The target is a DUF861 domain-containing protein from Edwardsiella. Its binding site consists mostly of strands, with a hydrophobic patch bordered by polar and charged side chains.

Target sequence: MKILFLAWTTALFSLTGQAYAAPTSAEPLAILDKARSDMTLAQLDDWGDLSQLQATLLDGDGKIYGKYLINDPARRVDAGYFAVKQNKFSMTFPFSELATVLQGSVTLTNSATGERKTYHPGDSWIIRKGTPIVWETHSAEFVKYYFKVE

Starting design, a helical minibinder of 74 residues: SDEDRAIRALIQPIRQVMRNLAEELKETGDPELQEEYIDILEEFMRAVIEMSGGDPEVVRELMRMLEDFKESVQ

A model of the two together, with the target as the first chain:
Amino acid sequence: MKILFLAWTTALFSLTGQAYAAPTSAEPLAILDKARSDMTLAQLDDWGDLSQLQATLLDGDGKIYGKYLINDPARRVDAGYFAVKQNKFSMTFPFSELATVLQGSVTLTNSATGERKTYHPGDSWIIRKGTPIVWETHSAEFVKYYFKVE
Amino acid sequence: SDEDRAIRALIQPIRQVMRNLAEELKETGDPELQEEYIDILEEFMRAVIEMSGGDPEVVRELMRMLEDFKESVQ
Repeated sequence: MKILFLAWTTALFSLTGQAYAAPTSAEPLAILDKARSDMTLAQLDDWGDLSQLQATLLDGDGKIYGKYLINDPARRVDAGYFAVKQNKFSMTFPFSELATVLQGSVTLTNSATGERKTYHPGDSWIIRKGTPIVWETHSAEFVKYYFKVE
Repeated sequence: SDEDRAIRALIQPIRQVMRNLAEELKETGDPELQEEYIDILEEFMRAVIEMSGGDPEVVRELMRMLEDFKESVQ
């Protein structure tokens, strides 16, 4: 039982007693209303180009949209909403990610293994840092909730 | 505080992903995939615990979720 042995003894007690301090960030994190399941691309901020993700555009406009729920650069963690229009791109994930699709559909192909799966609203994935992925959005708009750990 | 609410807001998405992953594991019956998912999930749980400052209620809830995940795929 590797997880019970490691998770309980190491993570729990090494974090107990450390000061929980309000982050020193200049602004509080934006906390979106509980209507997050109906988030649309139009409600998100313009995040510029896919190149910010170290991604290679294969088809589409390469524009990304998003909004942070949490952005904690000191802990190398962020979470929130991400959206693209119909796009195809490749990237090697520089972070581990969990996500749930909110709108649209996408096919992810693991280029190292050839594993390929199409995700629809309500479906989730978890991807380990370093995984080479080909992303192909099939819908006019795609929106996911995500949580990344670098 | 707003930060406490933001940190707790991460727990529901983790729970949703874990439920979906458990359904996948029940269909495939792949013990190597189960171990891989657990390893990655622990990375996220450690991040939430650290952000909470080791809050015992957060730790307890995440550990229960992980134990429930393991039991659901046995």

All structures and binding outcomes here are computed predictions, and none has been measured in an experiment.

In the starting design, L10, I14 and V17 of helix 1 lie across target I70, F147 and L98, while binder N20 hydrogen-bonds to target G122 and S124. Helix 2 sets F44 into the hydrophobic patch, with V48 and M51 farther along the same face. Binder L21, Y37, I40 and L41 gather around target I126. Each variant is made from the best design so far and compared with it, and its swaps are kept only if it ranks better.

## Variant 1: Q16H

Binder Q16, in helix 1, only grazes target T100, G122 and S124. With histidine in its place, predicted binding is essentially unchanged. The binder shifts, and H16 rests against target T100 and hydrogen-bonds to the backbone of G122. Elsewhere, binder E36 gains a salt bridge to target R128 and binder M51 leaves target R75, so gains and losses may cancel.

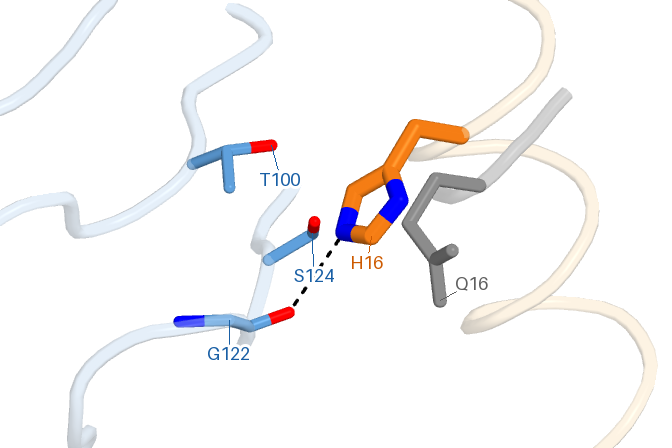
Q16H near target T100, G122 and S124, with the old side chain gray, the new one orange and target residues blue. Dashes in these pictures mark polar contacts in a single prediction; the text counts only contacts that most of the models share.

## Variant 2: I38L

Binder I38, in helix 2, has no lasting contact with the target. The swap to leucine ranks about the same. L38 makes no steady contact either, so rearranging this side chain probably matters little to the interface.

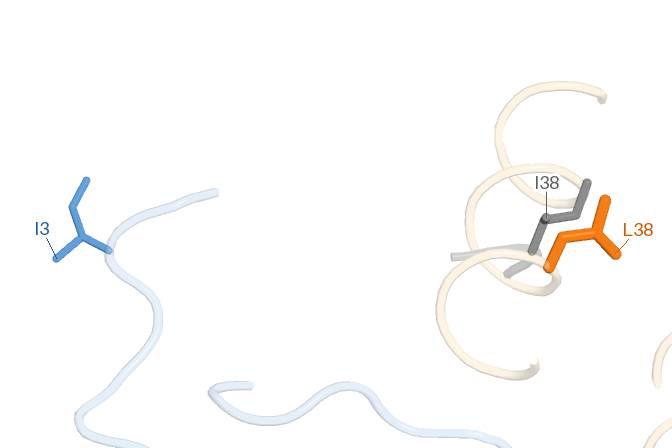
I38L, shown with target I3.

## Variant 3: V17L

This swap adds a carbon to binder V17, which sits in helix 1 against target L98 and S124. It is expected to hurt. L17 keeps both partners and reaches target A99, but the binder moves, its F44 losing target I126 and its M51 losing target R75. The space probably suits valine, with a longer side chain pushing other contacts apart.

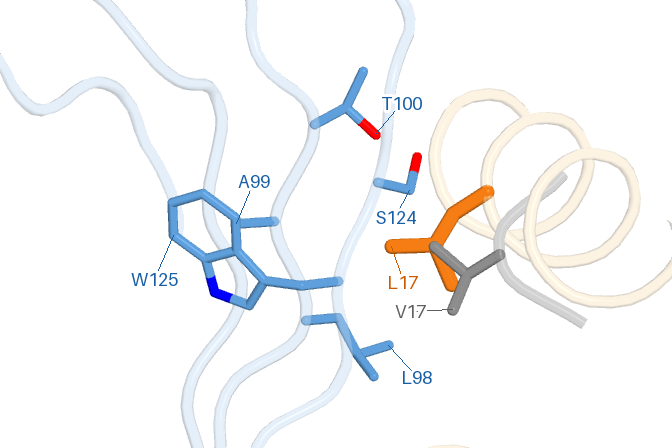
V17L among target L98, A99, T100, S124 and W125.

## Variant 4: E35W

Tryptophan replaces binder E35, a helix 2 residue with no stable target partner. The variant ranks worse. The binder repositions, yet the large ring finds no lasting contact, and the contacts do not explain the loss.

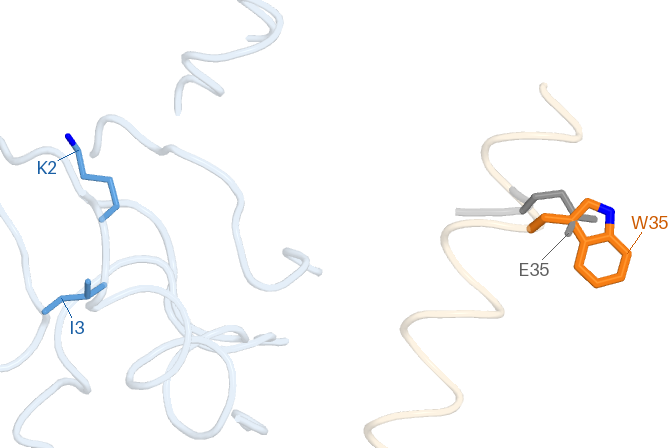
E35W, shown with target K2 and I3.

## Variant 5: A6Q and E36V

Binder A6, in helix 1, touches target L29, and binder E36, in helix 2, brushes target R128. Swapping both leaves predicted binding about where it was. The binder shifts, with Q6 only skimming target I70, V36 skimming target R128 and M51 losing target R75. These peripheral contacts seem to contribute little.

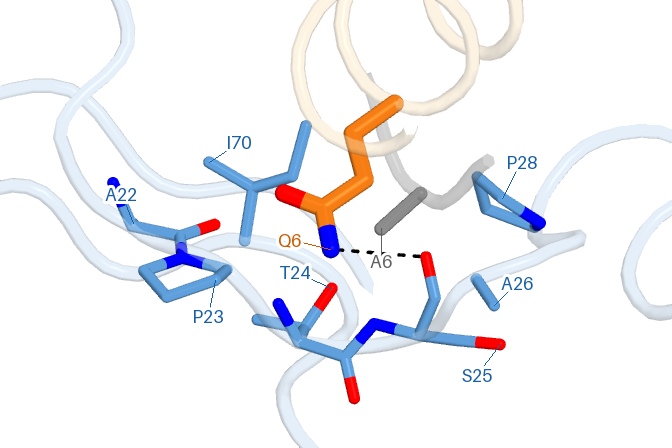
A6Q near target I70, P28 and the stretch from A22 to A26.

## Variant 6: E43K and F44Y

Both swaps fall in helix 2. Binder E43 hydrogen-bonds to target S96 and leans on V149. Binder F44 nestles among target S96, E97, L98, I126, F147, K148 and V149. The result is a large predicted loss.

K43 trades the bond to target S96 for one to the backbone of target E150. Y44 hydrogen-bonds to the target backbone at S96, E97, L98 and F147 but loses I126. Either the charge reversal or the burial of a hydroxyl could be responsible, and this variant cannot separate them.

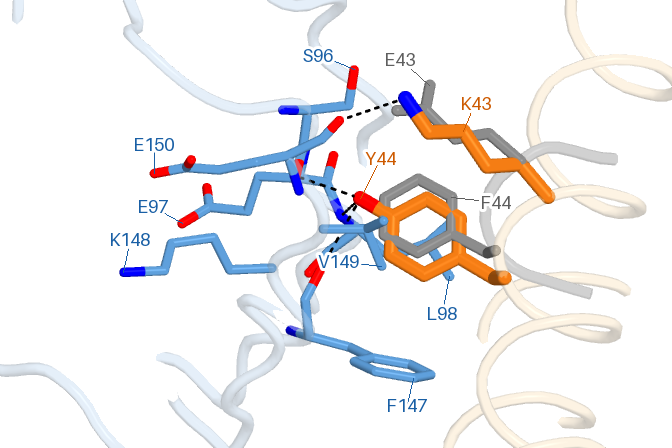
E43K and F44Y beside target S96 to L98 and F147 to E150.

## Variant 7: F44Y

Here the only change is a hydroxyl added to binder F44, the ring lying against target L98, I126 and F147. Predicted binding is again greatly reduced, so this swap is enough to cause a large loss.

Y44 makes the same backbone hydrogen bonds and again loses target I126, while binder E43 loses its bond to target S96. A likely explanation is that the hydroxyl crowds the pocket and must shed water to enter it. Buried hydrogen bonds do not always repay those costs.

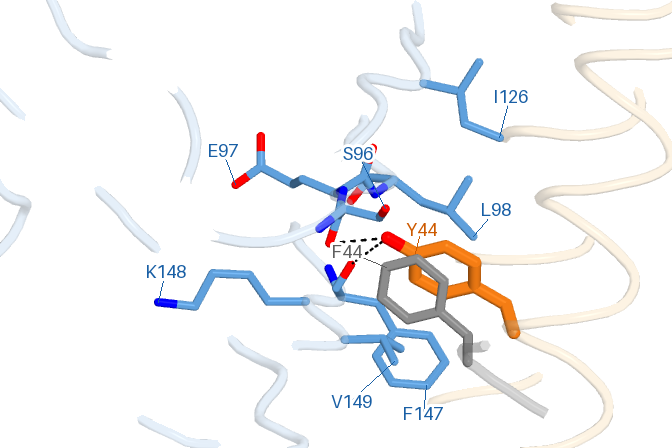
F44Y among target S96 to L98, I126 and F147 to V149.

## Variant 8: I38Y and F44T

Binder I38, without a steady target contact, becomes tyrosine, and the closely surrounded F44 becomes threonine. Together the swaps are expected to hurt. Y38 finds no partner, T44 reaches only target F147, and binder E43 loses its bond to target S96. Small, polar threonine probably leaves the pocket underfilled, although Y38 may share the blame.

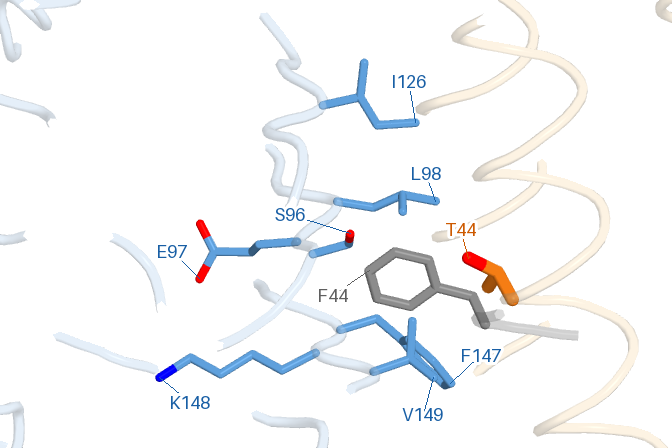
F44T with target residues including L98, I126, F147 and V149.

## Variant 9: I14V and F44N

This variant shortens binder I14, which meets target F147 from helix 1, and puts asparagine where F44 fills the pocket. It ranks far worse. V14 still touches target F147, and N44 touches target L98, F147 and V149, but the binder shifts and its L10 comes off target F147. A polar amide among hydrophobic side chains is a plausible cause, though neither swap is tested alone.

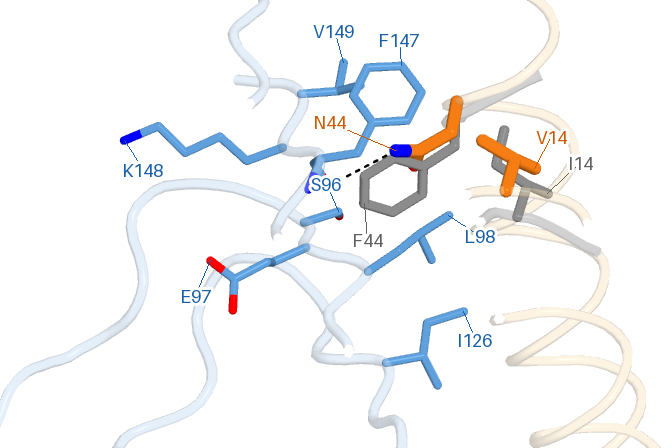
F44N and I14V with target residues including L98, F147 and V149.

## Variant 10: F44L

Leucine replaces the aromatic ring of binder F44 in the pocket lined by target L98, I126, F147 and V149. Predicted binding is improved, and this becomes the best design so far.

L44 keeps those hydrophobic partners and target S96, giving up target E97 and K148. As the binder resettles, its E43 leaves target V149, but its I14 gains target L98, its A47 gains target V149 and its M51 gains target F147. A smaller but still nonpolar side chain may let both helices seat more snugly.

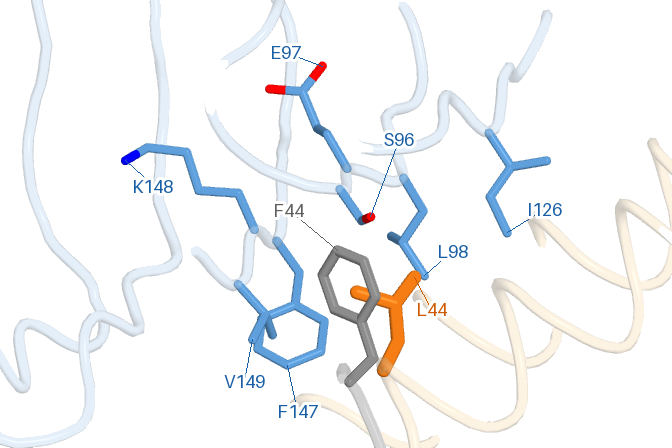
F44L among target S96 to L98, I126 and F147 to V149.

## Variant 11: Q16F and N20L

With F44L in place, binder Q16 has no steady contact, while N20, a turn along helix 1, hydrogen-bonds to target S124 and the backbone of G122. Making both hydrophobic brings a large predicted loss.

F16 and L20 only skim this part of the target, and binder V17 and L44 lose target S124 and S96, respectively. Leucine cannot reproduce the amide's hydrogen bonds, which is the likeliest cause, but the bulk of F16 may contribute.

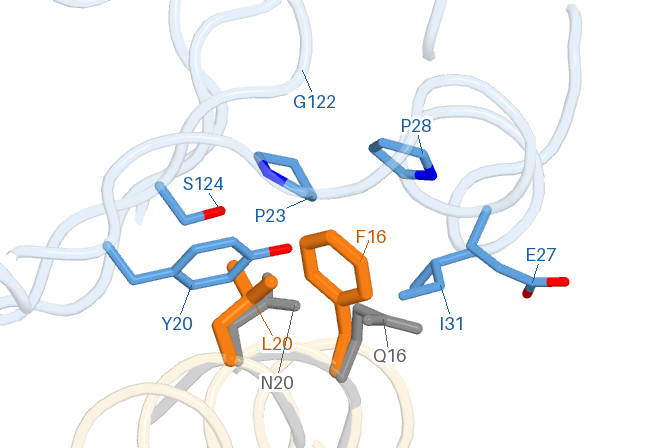
N20L and Q16F near target G122 and S124, with the old binder overlaid on the new pose.

## Variant 12: Q12E and R60E

Binder Q12 in helix 1 and R60 in helix 3 both lack lasting target contacts. Turning them into glutamates makes no clear difference to the ranking. Neither new residue engages the target, which probably explains why the more negative charge is tolerated.

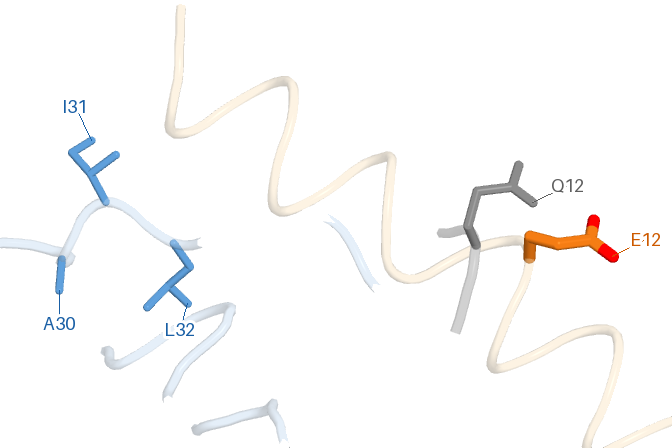
Q12E, shown with target A30, I31 and L32.

## Variant 13: P13L and Q16H

In helix 1, binder P13 rests on target Y145, while binder Q16 has no stable partner. The pair of swaps gives a predicted gain, and both join F44L in the best design so far.

L13 spans target L98, Y145 and Y146, and H16 lies against target T100 and hydrogen-bonds to it. Leucine offers more hydrophobic surface and restores the backbone NH that proline lacks, which may steady the helix. Q16H alone was neutral in the starting design, hinting that position 13 matters more, although the swaps could cooperate.

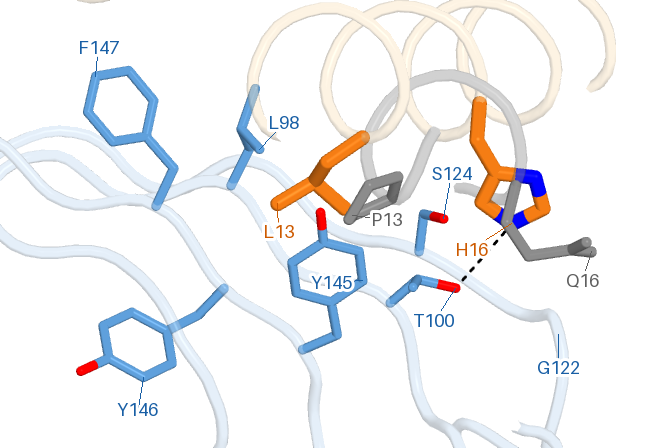
P13L and Q16H with target residues including L98, T100, Y145 and Y146.

## Variant 14: M51L and M63E

Binder M51, in helix 2, touches target I70, V77 and F147, and binder M63, in helix 3, touches target L12. The variant ranks level with the best design so far. L51 keeps target I70 and V77 and exchanges F147 for D72, while E63 has no steady partner. Leucine seems an adequate substitute at 51, and the helix 3 contact appears dispensable.

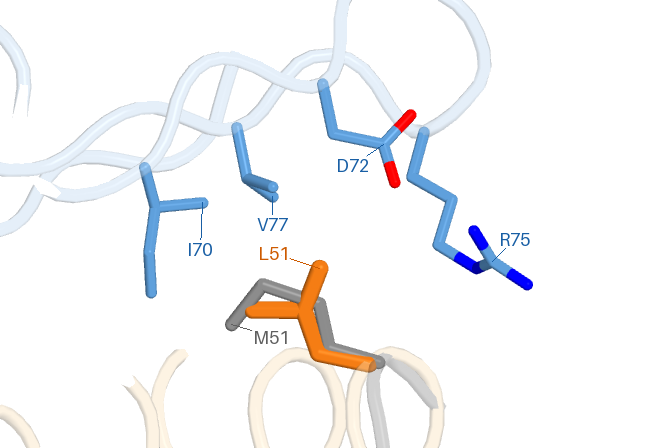
M51L near target I70, D72, R75 and V77, with the old binder overlaid on the new pose.

## Variant 15: L13A and V48A

Alanine replaces both binder L13, which covers target L98, Y145 and Y146, and binder V48, which meets target F147. Predicted binding is about unchanged.

A13 retains only target Y145, and A48 still reaches target F147. Binder I14 loses target F147, and binder H16 loses its bond to target T100. This tolerance suggests that the earlier gain may owe more to removing proline than to leucine's extra reach.

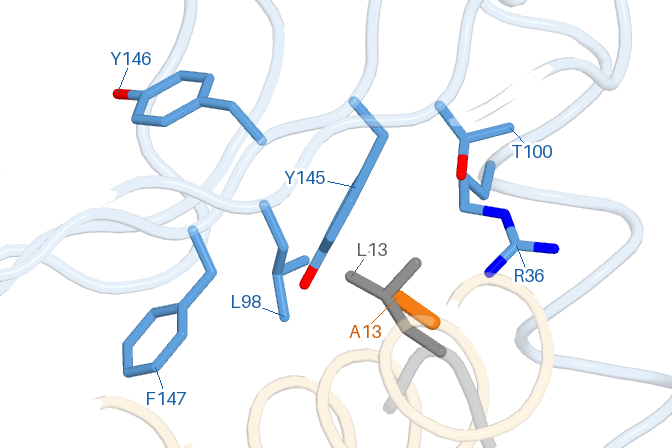
L13A with target residues including L98, Y145 and Y146.

## Variant 16: A9M

Binder A9, in helix 1, touches target L69 and hydrogen-bonds through its own backbone to target Y145. Methionine is expected neither to help nor to hurt. M9 keeps the same contacts, so its extra length apparently adds nothing useful.

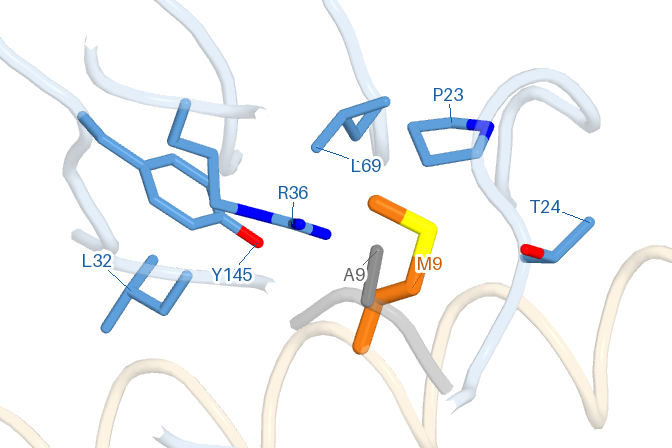
A9M with target residues including L32, L69 and Y145.

## Variant 17: L10I and L44F

Binder L10 lies against target I70 and F147, and binder L44 occupies the hydrophobic pocket. With isoleucine at 10 and phenylalanine back at 44, the ranking holds steady. I10 touches target A79 and F147, F44 adds target E97, and binder L13 gains target F147. Leucine's advantage at 44 may therefore depend on the surrounding residues.

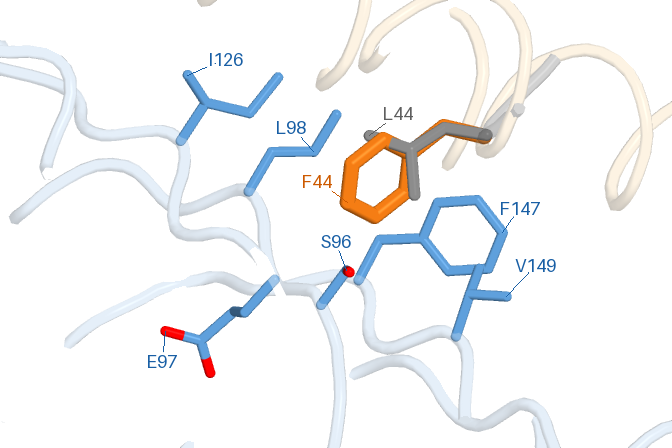
L44F among target S96 to L98, I126, F147 and V149, with the old binder overlaid on the new pose.

## Variant 18: H16N

Binder H16 rests on target T100 and hydrogen-bonds to it. Swapping in asparagine leaves predicted binding much the same. N16 makes no lasting contact, so the bond to target T100 seems to be worth little, which points again to position 13 as the source of the gain in variant 13.

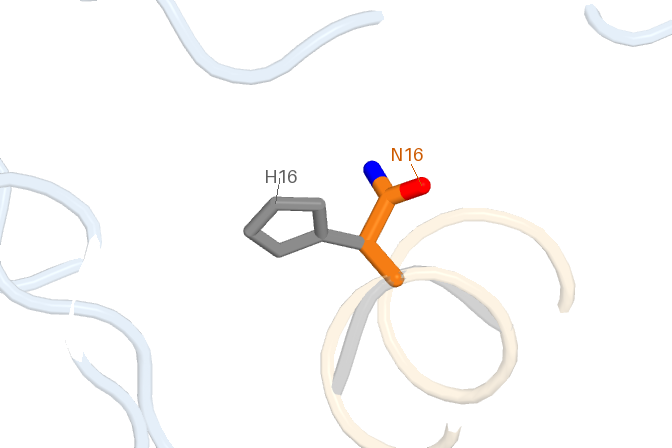
H16N, with the old binder overlaid on the new pose and no target residue close enough to draw.

## Variant 19: E50D

Binder E50, in helix 2, makes glancing contact with target R75. The shorter aspartate ranks about the same. D50 forms a salt bridge with target R75, but water probably competes for both charges at this edge of the site, leaving little net benefit.

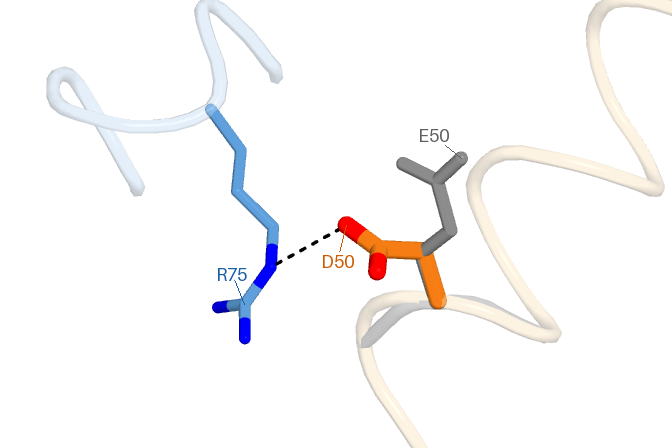
E50D beside target R75, with the old binder overlaid on the new pose.

## What the target wants

The overall best is variant 13, carrying P13L, Q16H and F44L. It ranks better than the starting design, and its interface is predicted with confidence.

Final sequence: SDEDRAIRALIQLIRHVMRNLAEELKETGDPELQEEYIDILEELMRAVIEMSGGDPEVVRELMRMLEDFKESVQ

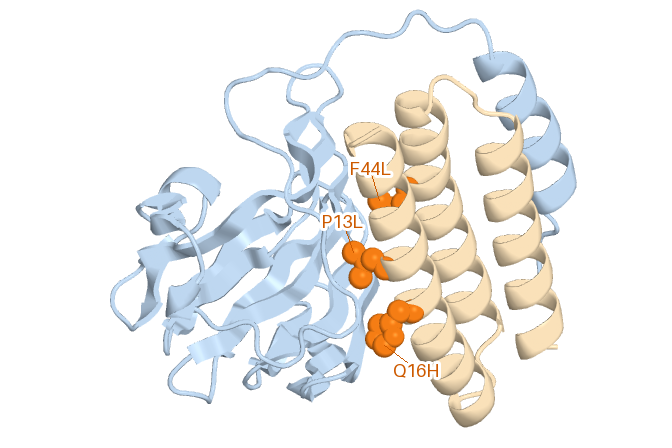
The final complex, with the target pale blue, the binder pale orange and the side chains changed by P13L, Q16H and F44L as orange spheres.

The predictions favor a continuous hydrophobic face on helices 1 and 2, covering target L98, I126, F147 and V149. Binder position 44 is central and does best with a sizable nonpolar side chain: leucine, or phenylalanine in a suitable setting. Around it, binder L10, I14, V48 and M51 cover target F147, while binder L21, Y37, I40 and L41, never varied here, cover target I126. Along helix 1, the predictions prefer valine to leucine at 17 and appear to prefer a helix-forming residue such as leucine or alanine to proline at 13. They also support keeping N20 for its hydrogen bonds to target G122 and S124, though that evidence comes from a double swap.

The predictions argue against tyrosine at 44 and, less directly, against small polar residues there. They also disfavor making 16 and 20 hydrophobic together, and placing tryptophan at 35. Extra polar contacts to target T100, R75 or R128 bring no clear predicted gain of their own, so the fit of the hydrophobic face deserves attention first.